# Reading the interface between a minibinder and a DUF3617 protein

The starting design is a 93-residue minibinder that lays its four-stranded sheet across the strands of a DUF3617 family protein from Sphingomonadales.

Target sequence: MAAAVAGTLLLAPAAAQSPSMAMLGTLQTGQWDIRYREGSAATRLCVRTGREFIQLKHGGAGACSRFVVEDAPGMVTVQYTCRGNGYGRTSIRRETPALVQIESQGIADGQPFALTAEARRTGACR

Starting binder: MKIKDIKDLLKNGKASKMKVIPFETDEGVKIASVEIPGKKIKNKKEIKKEIEKLVDEFIKKTGLKPKKAHLIPEKKDKKGKIKKYFLFVELED

In silico complex, binder last:
């Protein structure tokens, strides 16, 4: 009886949605070593989605909102905000699925920061 | 920080390409960011002019006023040169 008009629920929350950052999903999962150009001690990171690289300075992925600025096959740039703890802008360039270059800058704990890092997959997460 | 202060901060470099990207914190603070190439700083007027234009256009389009700005240099390269600066402008309604 009722002609179901193709009234698909089209959500157009343009201001609330970001592109997918598909390049990050192409990165190998596992343990990655992160070496900083400014000479800080290297760190290690267990990578599952690739989004772990966005907030190297701020840590904790769940406390921050993200806005994708550039989303290309070899490069992602994301601006992010962390409630009560500043904001940043991170660019991630993929050289291989196991090797990325990271630039990040912003404000953390009221202090400006800038970092440049190379991250390379080294094995399985422990 | 006022628009004049932002303009004064932008005297330091030559802009060859700038990208202004607004975003908003969870606390409602609106932030614009701009990358500024740090190429040879012989023509500060051109860099200042381009940045003033971008900020003025942004204010006209959004009605937001700059409140505070942070100019953050990228780490120096092996030759001691700063390849770019990042300008973050916190805005108010």
């Amino acid at each position: 009886m009722a002609a179901a008009v193709a009234g698909t629920l089209l959500l157009a929350p343009a201001a609330a949605q970001s592109p997918s950052m598909a390049m990050l999903g192409t990165l190998q999962t596992g343990q990655w070593d992160i070496r900083y150009r400014e000479g800080s001690a290297a760190t290690r990171l267990c990578v599952r989605t690739g989004r772990e690289f966005i907030q190297l300075k701020h840590g904790g992925a769940g406390a921050c909102s993200r806005f994708v600025v550039e989303d290309a096959p070899g490069m992602v740039t994301v601006q992010y905000t962390c409630r009560g703890n500043g904001y940043g802008r991170t660019s991630i360039r993929r050289e291989t699925p196991a090797l990325v270059q990271i630039e990040s800058q912003g404000i953390a704990d009221g202090q400006p920061f800038a970092l440049t890092a190379e991250a390379r997959r080294t094995g399985a997460c422990r | 920080m006022k628009i004049k202060d932002i303009k004064d901060l932008l005297k330091n470099g030559k802009a060859s390409k700038m990208k202004v990207i607004p975003f908003e914190t969870d606390e409602g603070v609106k932030i614009a960011s701009v990358e500024i190439p740090g190429k040879k700083i012989k023509n500060k007027k051109e860099i200042k002019k381009e940045i003033e234009k971008l900020v003025d256009e942004f204010i006209k389009k959004t009605g937001l006023k700059p409140k505070k700005a942070h100019l953050i240099p990228e780490k120096k390269d092996k030759k001691g040169k700063i390849k770019k600066y990042f300008l973050f402008v916190e805005l108010e309604d």

The binder's Phe23, Ile31, Phe88 and Glu90 gather around target Tyr87. One binder loop reaches target Ser65 and Arg83, while another lies over target Gly106 and Pro112. All structures and binding changes here are computational predictions, not experimental observations. Each candidate mutates the current lead, meaning the best binder so far.

## Around target Tyr87 and Glu103

The first candidate changes Phe88 to His, replacing a ring that rests against target Tyr87, Arg89 and Gly106. It is predicted to bind worse than the starting design, and no reliable complex emerges. Histidine is smaller and more polar, so it probably covers this patch less well.

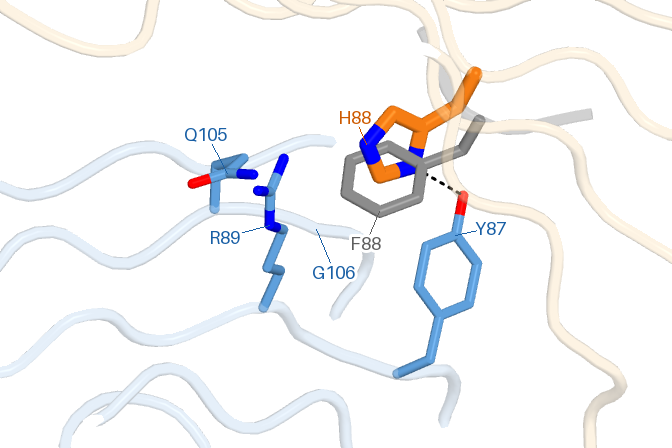
Phe88 to His beside target Tyr87, Arg89, Gln105 and Gly106, with the old side chain gray, the new one orange and target residues blue. Here and below, any dashes link polar atoms that lie close in one sampled model; a bond that most other predictions lack is treated as absent in the text.

Next, Phe88 to Met comes with Glu90 to Thr, where the glutamate touches and hydrogen-bonds to target Tyr87. The pair is expected to reduce affinity, and the binder's placement becomes uncertain. Methionine is hydrophobic but lacks a flat face, and threonine may be too short for the hydrogen bond; either could matter.

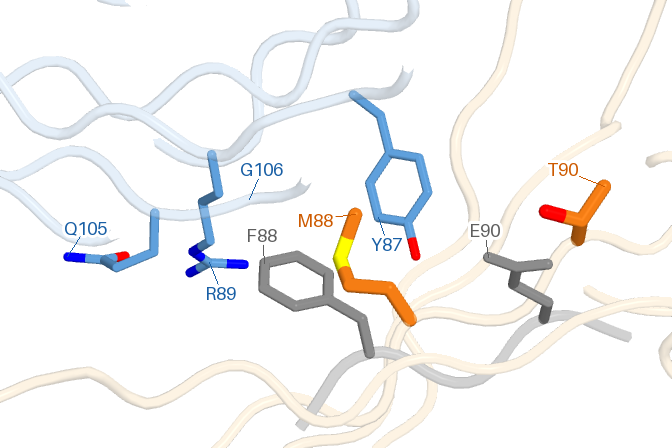
Phe88 to Met and Glu90 to Thr, with target Tyr87, Arg89, Gln105 and Gly106.

The third candidate combines Glu24 to Leu, Ile31 to Gln and Phe88 to Val. Glu24 only grazes target Thr81, whereas the other two sit against target Tyr87. Predicted binding is worse. There is no dependable structure to inspect, but thinner hydrophobic cover around the tyrosine is a plausible cause.

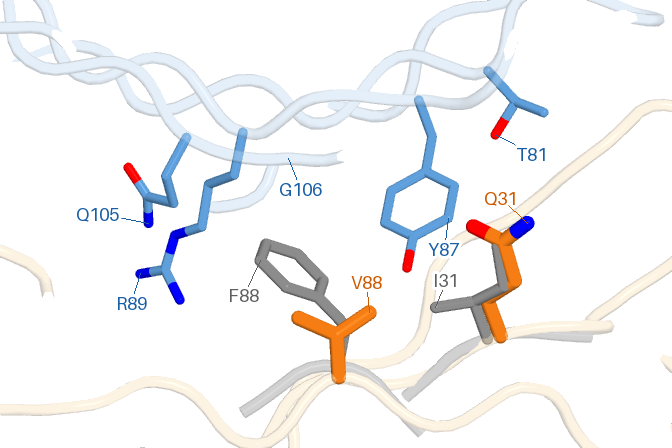
Phe88 to Val and Ile31 to Gln, with target Thr81, Tyr87, Arg89, Gln105 and Gly106.

Lys84 to Asn removes a charge from a fourth-strand residue with no consistent target contact. Expected affinity is essentially unchanged, so the starting design stays the current lead. The asparagine finds no partner either, and shifts elsewhere, including loss of the salt bridge from binder Glu35 to target Arg89, seem to have little net effect.

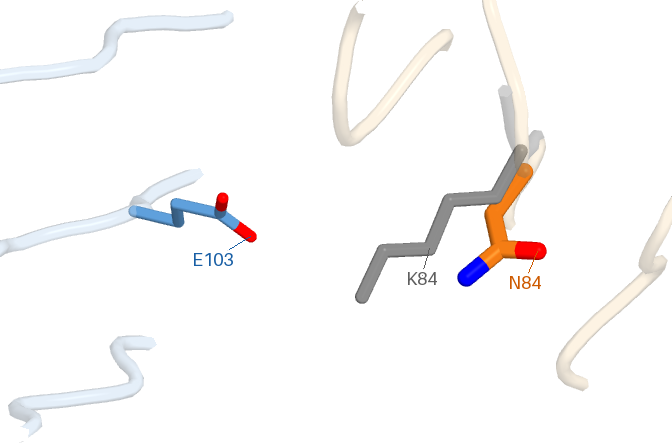
Lys84 to Asn, shown with target Glu103.

Another candidate makes Thr25 to Asn, His70 to Tyr and Phe88 to Thr. The original residues meet target Thr81, Ile107 and the Tyr87 patch, respectively. This combination is predicted to bind worse and cannot be placed with confidence. Losing the Phe88 ring is again a suspect, although the other mutations may contribute.

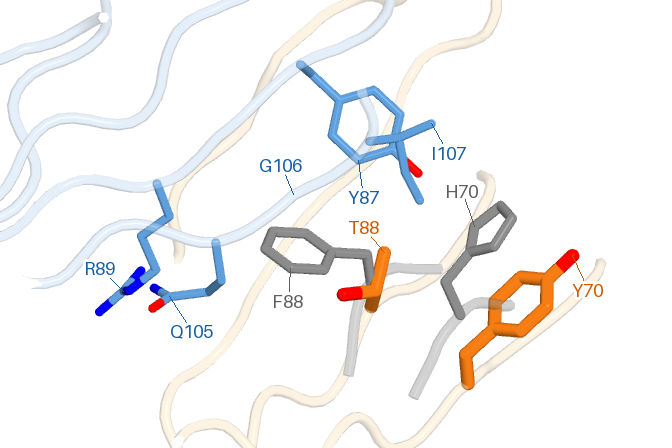
Phe88 to Thr and His70 to Tyr, overlaid on the earlier pose, with target Tyr87, Arg89, Gln105, Gly106 and Ile107.

Ile31 to Val trims a carbon from a second-strand side chain touching target Tyr87. Binding is predicted to stay about the same, and the mutation is not kept. Valine still reaches the tyrosine, suggesting that the extra carbon is dispensable.

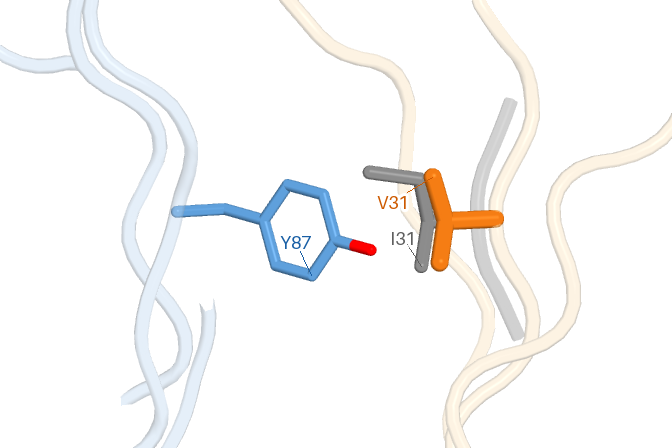
Ile31 to Val beside target Tyr87.

## The loops facing target Arg83 and Pro112

Asp26 to Lys, Pro73 to Met and Glu90 to Arg arrive together. Asp26 hydrogen-bonds to target Ser65 and forms a salt bridge with target Arg83, Pro73 brushes target Ala114, and Glu90 bonds to target Tyr87. The set is expected to reduce affinity. No trustworthy pose results, though the added positive charges may sit poorly on a target face bearing Arg83 and Arg89.

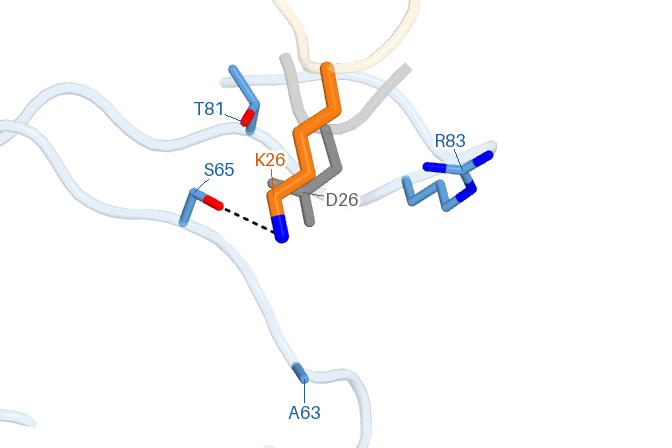
Asp26 to Lys, with target Ala63, Ser65, Thr81 and Arg83.

The next candidate carries Glu27 to Phe, Ser33 to Asn and Ile72 to Met. Glu27 leans on target Arg83 and bonds to the backbone of target Gly84, Ser33 bonds to target Gln79, and Ile72 covers target Gly106 and Pro112. It is predicted to bind worse. With its placement unresolved and separate patches altered, the cause remains open.

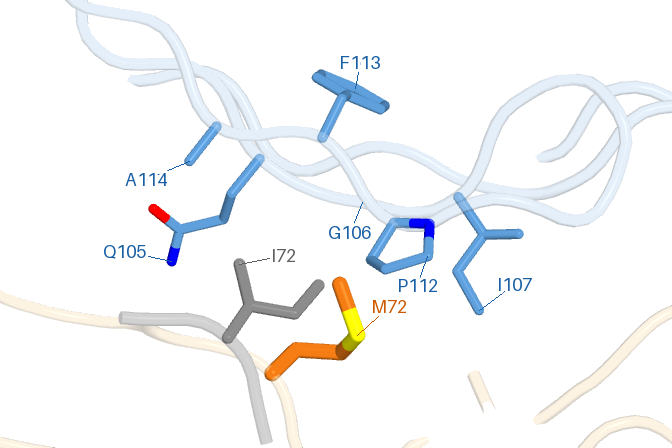
Ile72 to Met, with target Gln105, Gly106, Ile107, Pro112, Phe113 and Ala114.

Asp26 to Tyr puts an aromatic ring in place of the carboxylate that engages target Ser65 and Arg83. This mutation is expected to enhance affinity, and it joins the current lead. Tyr26 only skims target Ser65, binder Glu27 stops leaning on target Arg83, and binder Glu74 now touches target Glu103. These contacts do not explain the gain, but the original salt bridge appears unnecessary.

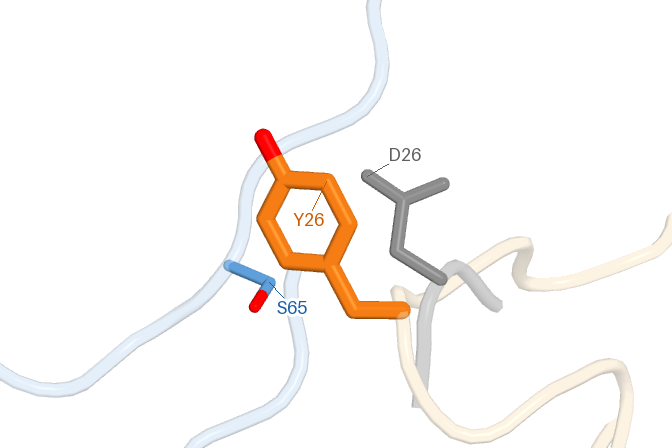
Asp26 to Tyr near target Ser65, with the old binder overlaid on the new pose.

Onto that background go Ile21 to Phe, Ile31 to Val and Ile72 to Thr. In the current lead, Ile21 touches target Val69 and Gln79, Ile31 meets target Tyr87, and Ile72 covers target Gln105, Gly106 and Pro112. The candidate is predicted to bind better, and all three mutations carry forward.

Phe21 additionally reaches target Arg89, Val31 keeps its contact, and binder Thr72 and Pro73 settle against target Phe113. Binder Glu74 leaves the like-charged target Glu103, while binder Ser33 loses its hydrogen bond. Since Val31 alone is neutral on the starting design, the benefit probably comes from a ring beside the arginine, the repositioned loop, or both.

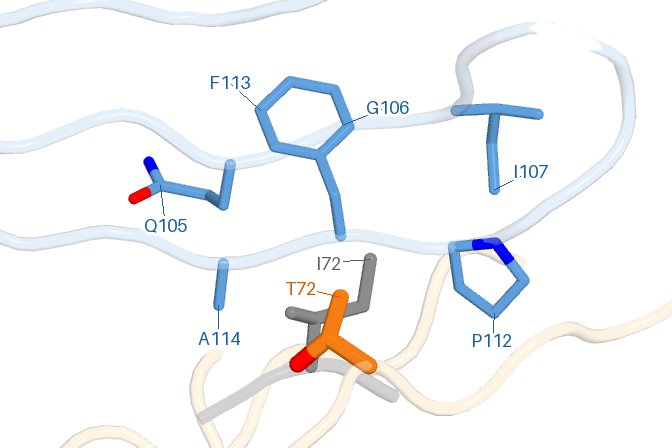
Ile72 to Thr, with target Gln105, Gly106, Ile107, Pro112, Phe113 and Ala114.

## The binder's ends and the Pro73 loop

Asp93 to Asn neutralizes the binder's C-terminal side chain, which has no lasting contact with the target. Predicted affinity falls. Asn93 makes no steady contact either, but binder Lys75 loses a salt bridge to target Glu103 and binder Phe21 leaves target Gln79, even as binder Glu90 regains its bond to target Tyr87. Any effect is presumably indirect.

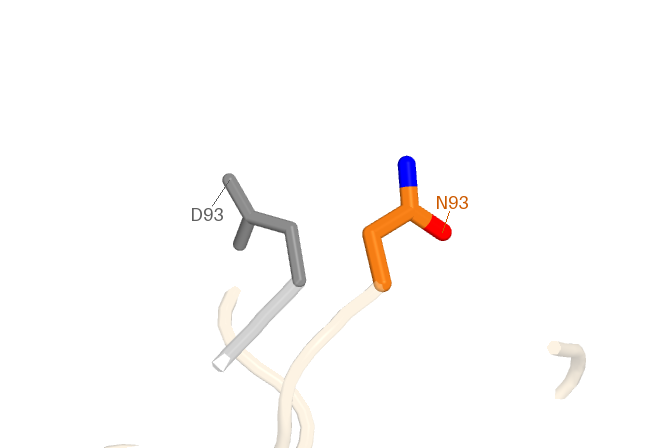
Asp93 to Asn, with no target residue near enough to draw.

The following candidate joins Asp5 to Lys, His70 to Tyr and Pro73 to Ser. Asp5, in the helix, has no regular target partner; His70 touches target Ile107 and Pro112, and Pro73 touches target Pro112 and Phe113. It is predicted to bind worse. Tyr70 retains only target Ile107, Ser73 merely brushes target Gln105 and Ala114, and binder Thr72 leaves target Phe113. Proline's rigidity may be what keeps this loop seated.

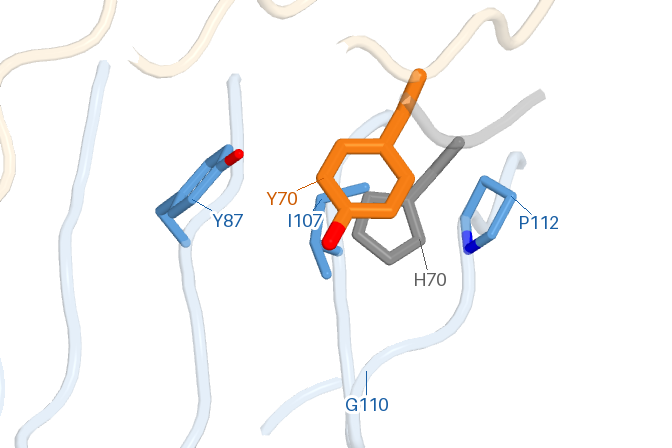
His70 to Tyr, with target Tyr87, Ile107, Gly110 and Pro112.

Glu74 to Ile, Lys75 to Arg and Lys84 to Glu come next. Glu74 now has no stable contact, but both lysines form salt bridges with target Glu103. Lys75 also hydrogen-bonds to target Gln105 and lies along it and target Ala114. These mutations are expected to reduce affinity sharply.

Ile74 touches target Gln105, Arg75 keeps only the salt bridge, and Glu84 has no partner. Placing an acid near target Glu103 and losing Lys75's close fit are both likely costs. The earlier tolerance of Asn84 comes from a design in which Lys84 has no salt bridge to lose.

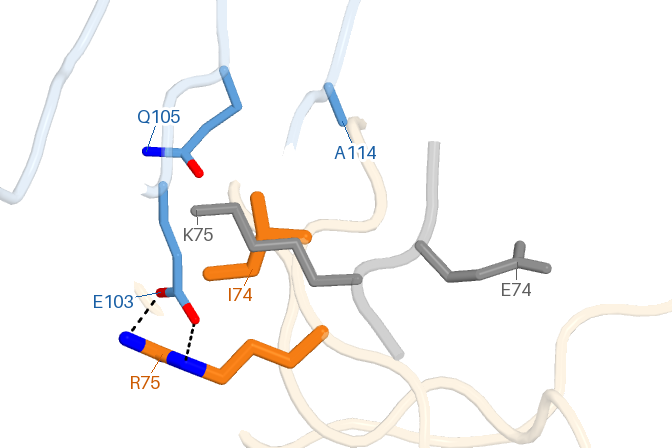
Lys75 to Arg and Glu74 to Ile near target Glu103, Gln105 and Ala114, with the old binder overlaid on the new pose.

## Across target Arg89 and Ile107

Phe21 to Trp, Thr72 to Tyr and Phe88 to Leu span the interface. Phe21 contacts target Val69, Gln79 and Arg89, Thr72 meets target Phe113, and Phe88 covers target Tyr87 and Gln105 through Ile107. The result is predicted to bind far worse, with no convincing bound arrangement. The larger rings may crowd their sites, and leucine may be another poor substitute for Phe88.

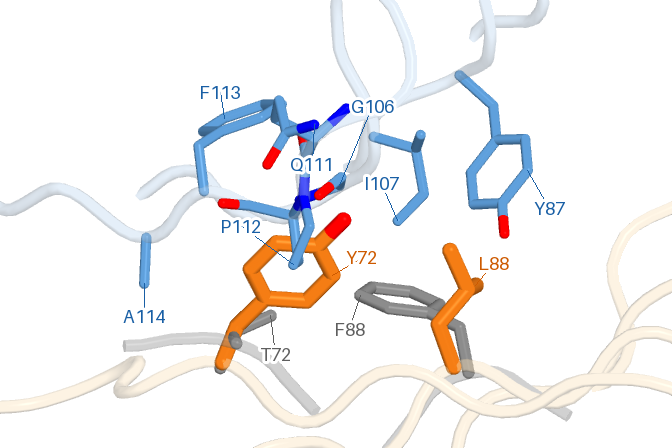
Thr72 to Tyr and Phe88 to Leu, overlaid on the earlier pose, with target residues including Tyr87, Ile107, Pro112 and Phe113.

Ser33 to Glu is paired with His70 to Tyr. The serine currently lacks a steady partner, and the histidine rests on target Ile107 and Pro112. This pair is expected to enhance affinity greatly, and the candidate becomes the current lead.

Glu33 lies against target Arg89, forms a salt bridge with it and hydrogen-bonds to target Gln105. Tyr70 keeps the histidine's partners. Elsewhere, binder Lys75 reaches target Leu115 and binder Glu90 bonds to target Tyr87, while binder Phe21 leaves target Val69 and Gln79. Glutamate's length and charge offer the likeliest explanation, though neither mutation is tested alone.

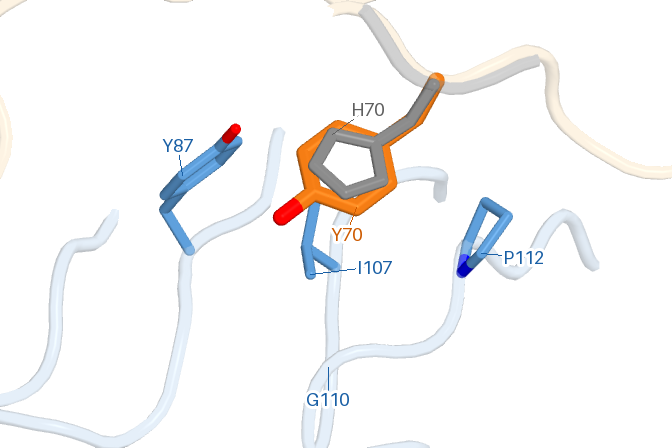
His70 to Tyr beside target Tyr87, Ile107, Gly110 and Pro112.

Glu33 to Gln, Tyr70 to Met and Lys76 to Tyr alter those same two sites, plus a loop residue whose backbone bonds to target Arg37. Much worse binding is predicted. Gln33 bonds to target Gln79 instead of engaging target Arg89 and Gln105, Met70 keeps the tyrosine's partners, and Tyr76 rests on target Arg37 without the backbone bond. Binder Phe21 also leaves target Arg89, and the loop lifts off target Phe113. This fits an important role for Glu33's charge without isolating it.

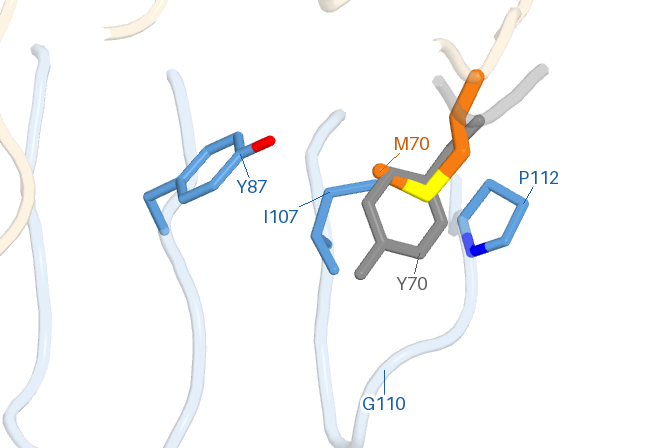
Tyr70 to Met, with target Tyr87, Ile107, Gly110 and Pro112.

## The interface as a whole

The best design carries Ile21 to Phe, Asp26 to Tyr, Ile31 to Val, Ser33 to Glu, His70 to Tyr and Ile72 to Thr. It is predicted to bind far better than the start.

Final binder: MKIKDIKDLLKNGKASKMKVFPFETYEGVKVAEVEIPGKKIKNKKEIKKEIEKLVDEFIKKTGLKPKKAYLTPEKKDKKGKIKKYFLFVELED

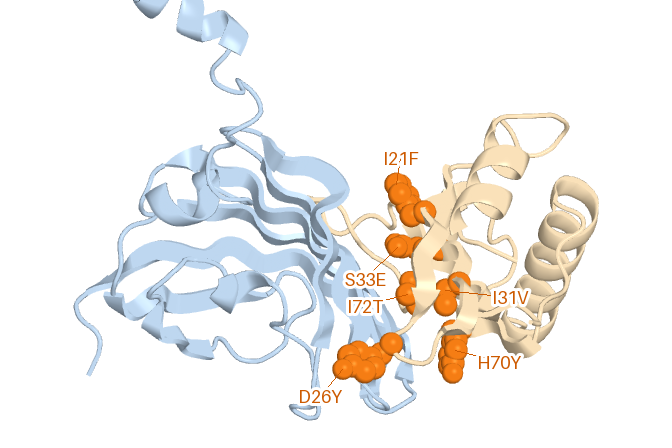
The final complex, with the target pale blue, the binder pale orange and side chains that differ from the start as orange spheres.

The predictions favor a hydrophobic center around target Tyr87, built from binder Phe23, Phe88 and a branched residue such as Val31, with Glu90 supplying a hydrogen bond. Beside it, they favor complementary partners: binder Glu33 and the Phe21 ring for target Arg89, and binder Lys75 and Lys84 for target Glu103.

At the edges, they favor binder Tyr26, which in the final model lies against target Ala63, Cys64 and Thr81 through Arg83, a ring at binder position 70 over target Ile107 and Pro112, and compact binder Thr72 and Pro73 against target Phe113.

The predictions argue most consistently against replacing binder Phe88, and also disfavor neutralizing binder Asp93. More tentatively, because the evidence comes from combined mutations, they discourage removing the binder's Glu33 charge or Pro73, putting a bulky residue at position 72, and placing like charges near target Arg83 or Glu103.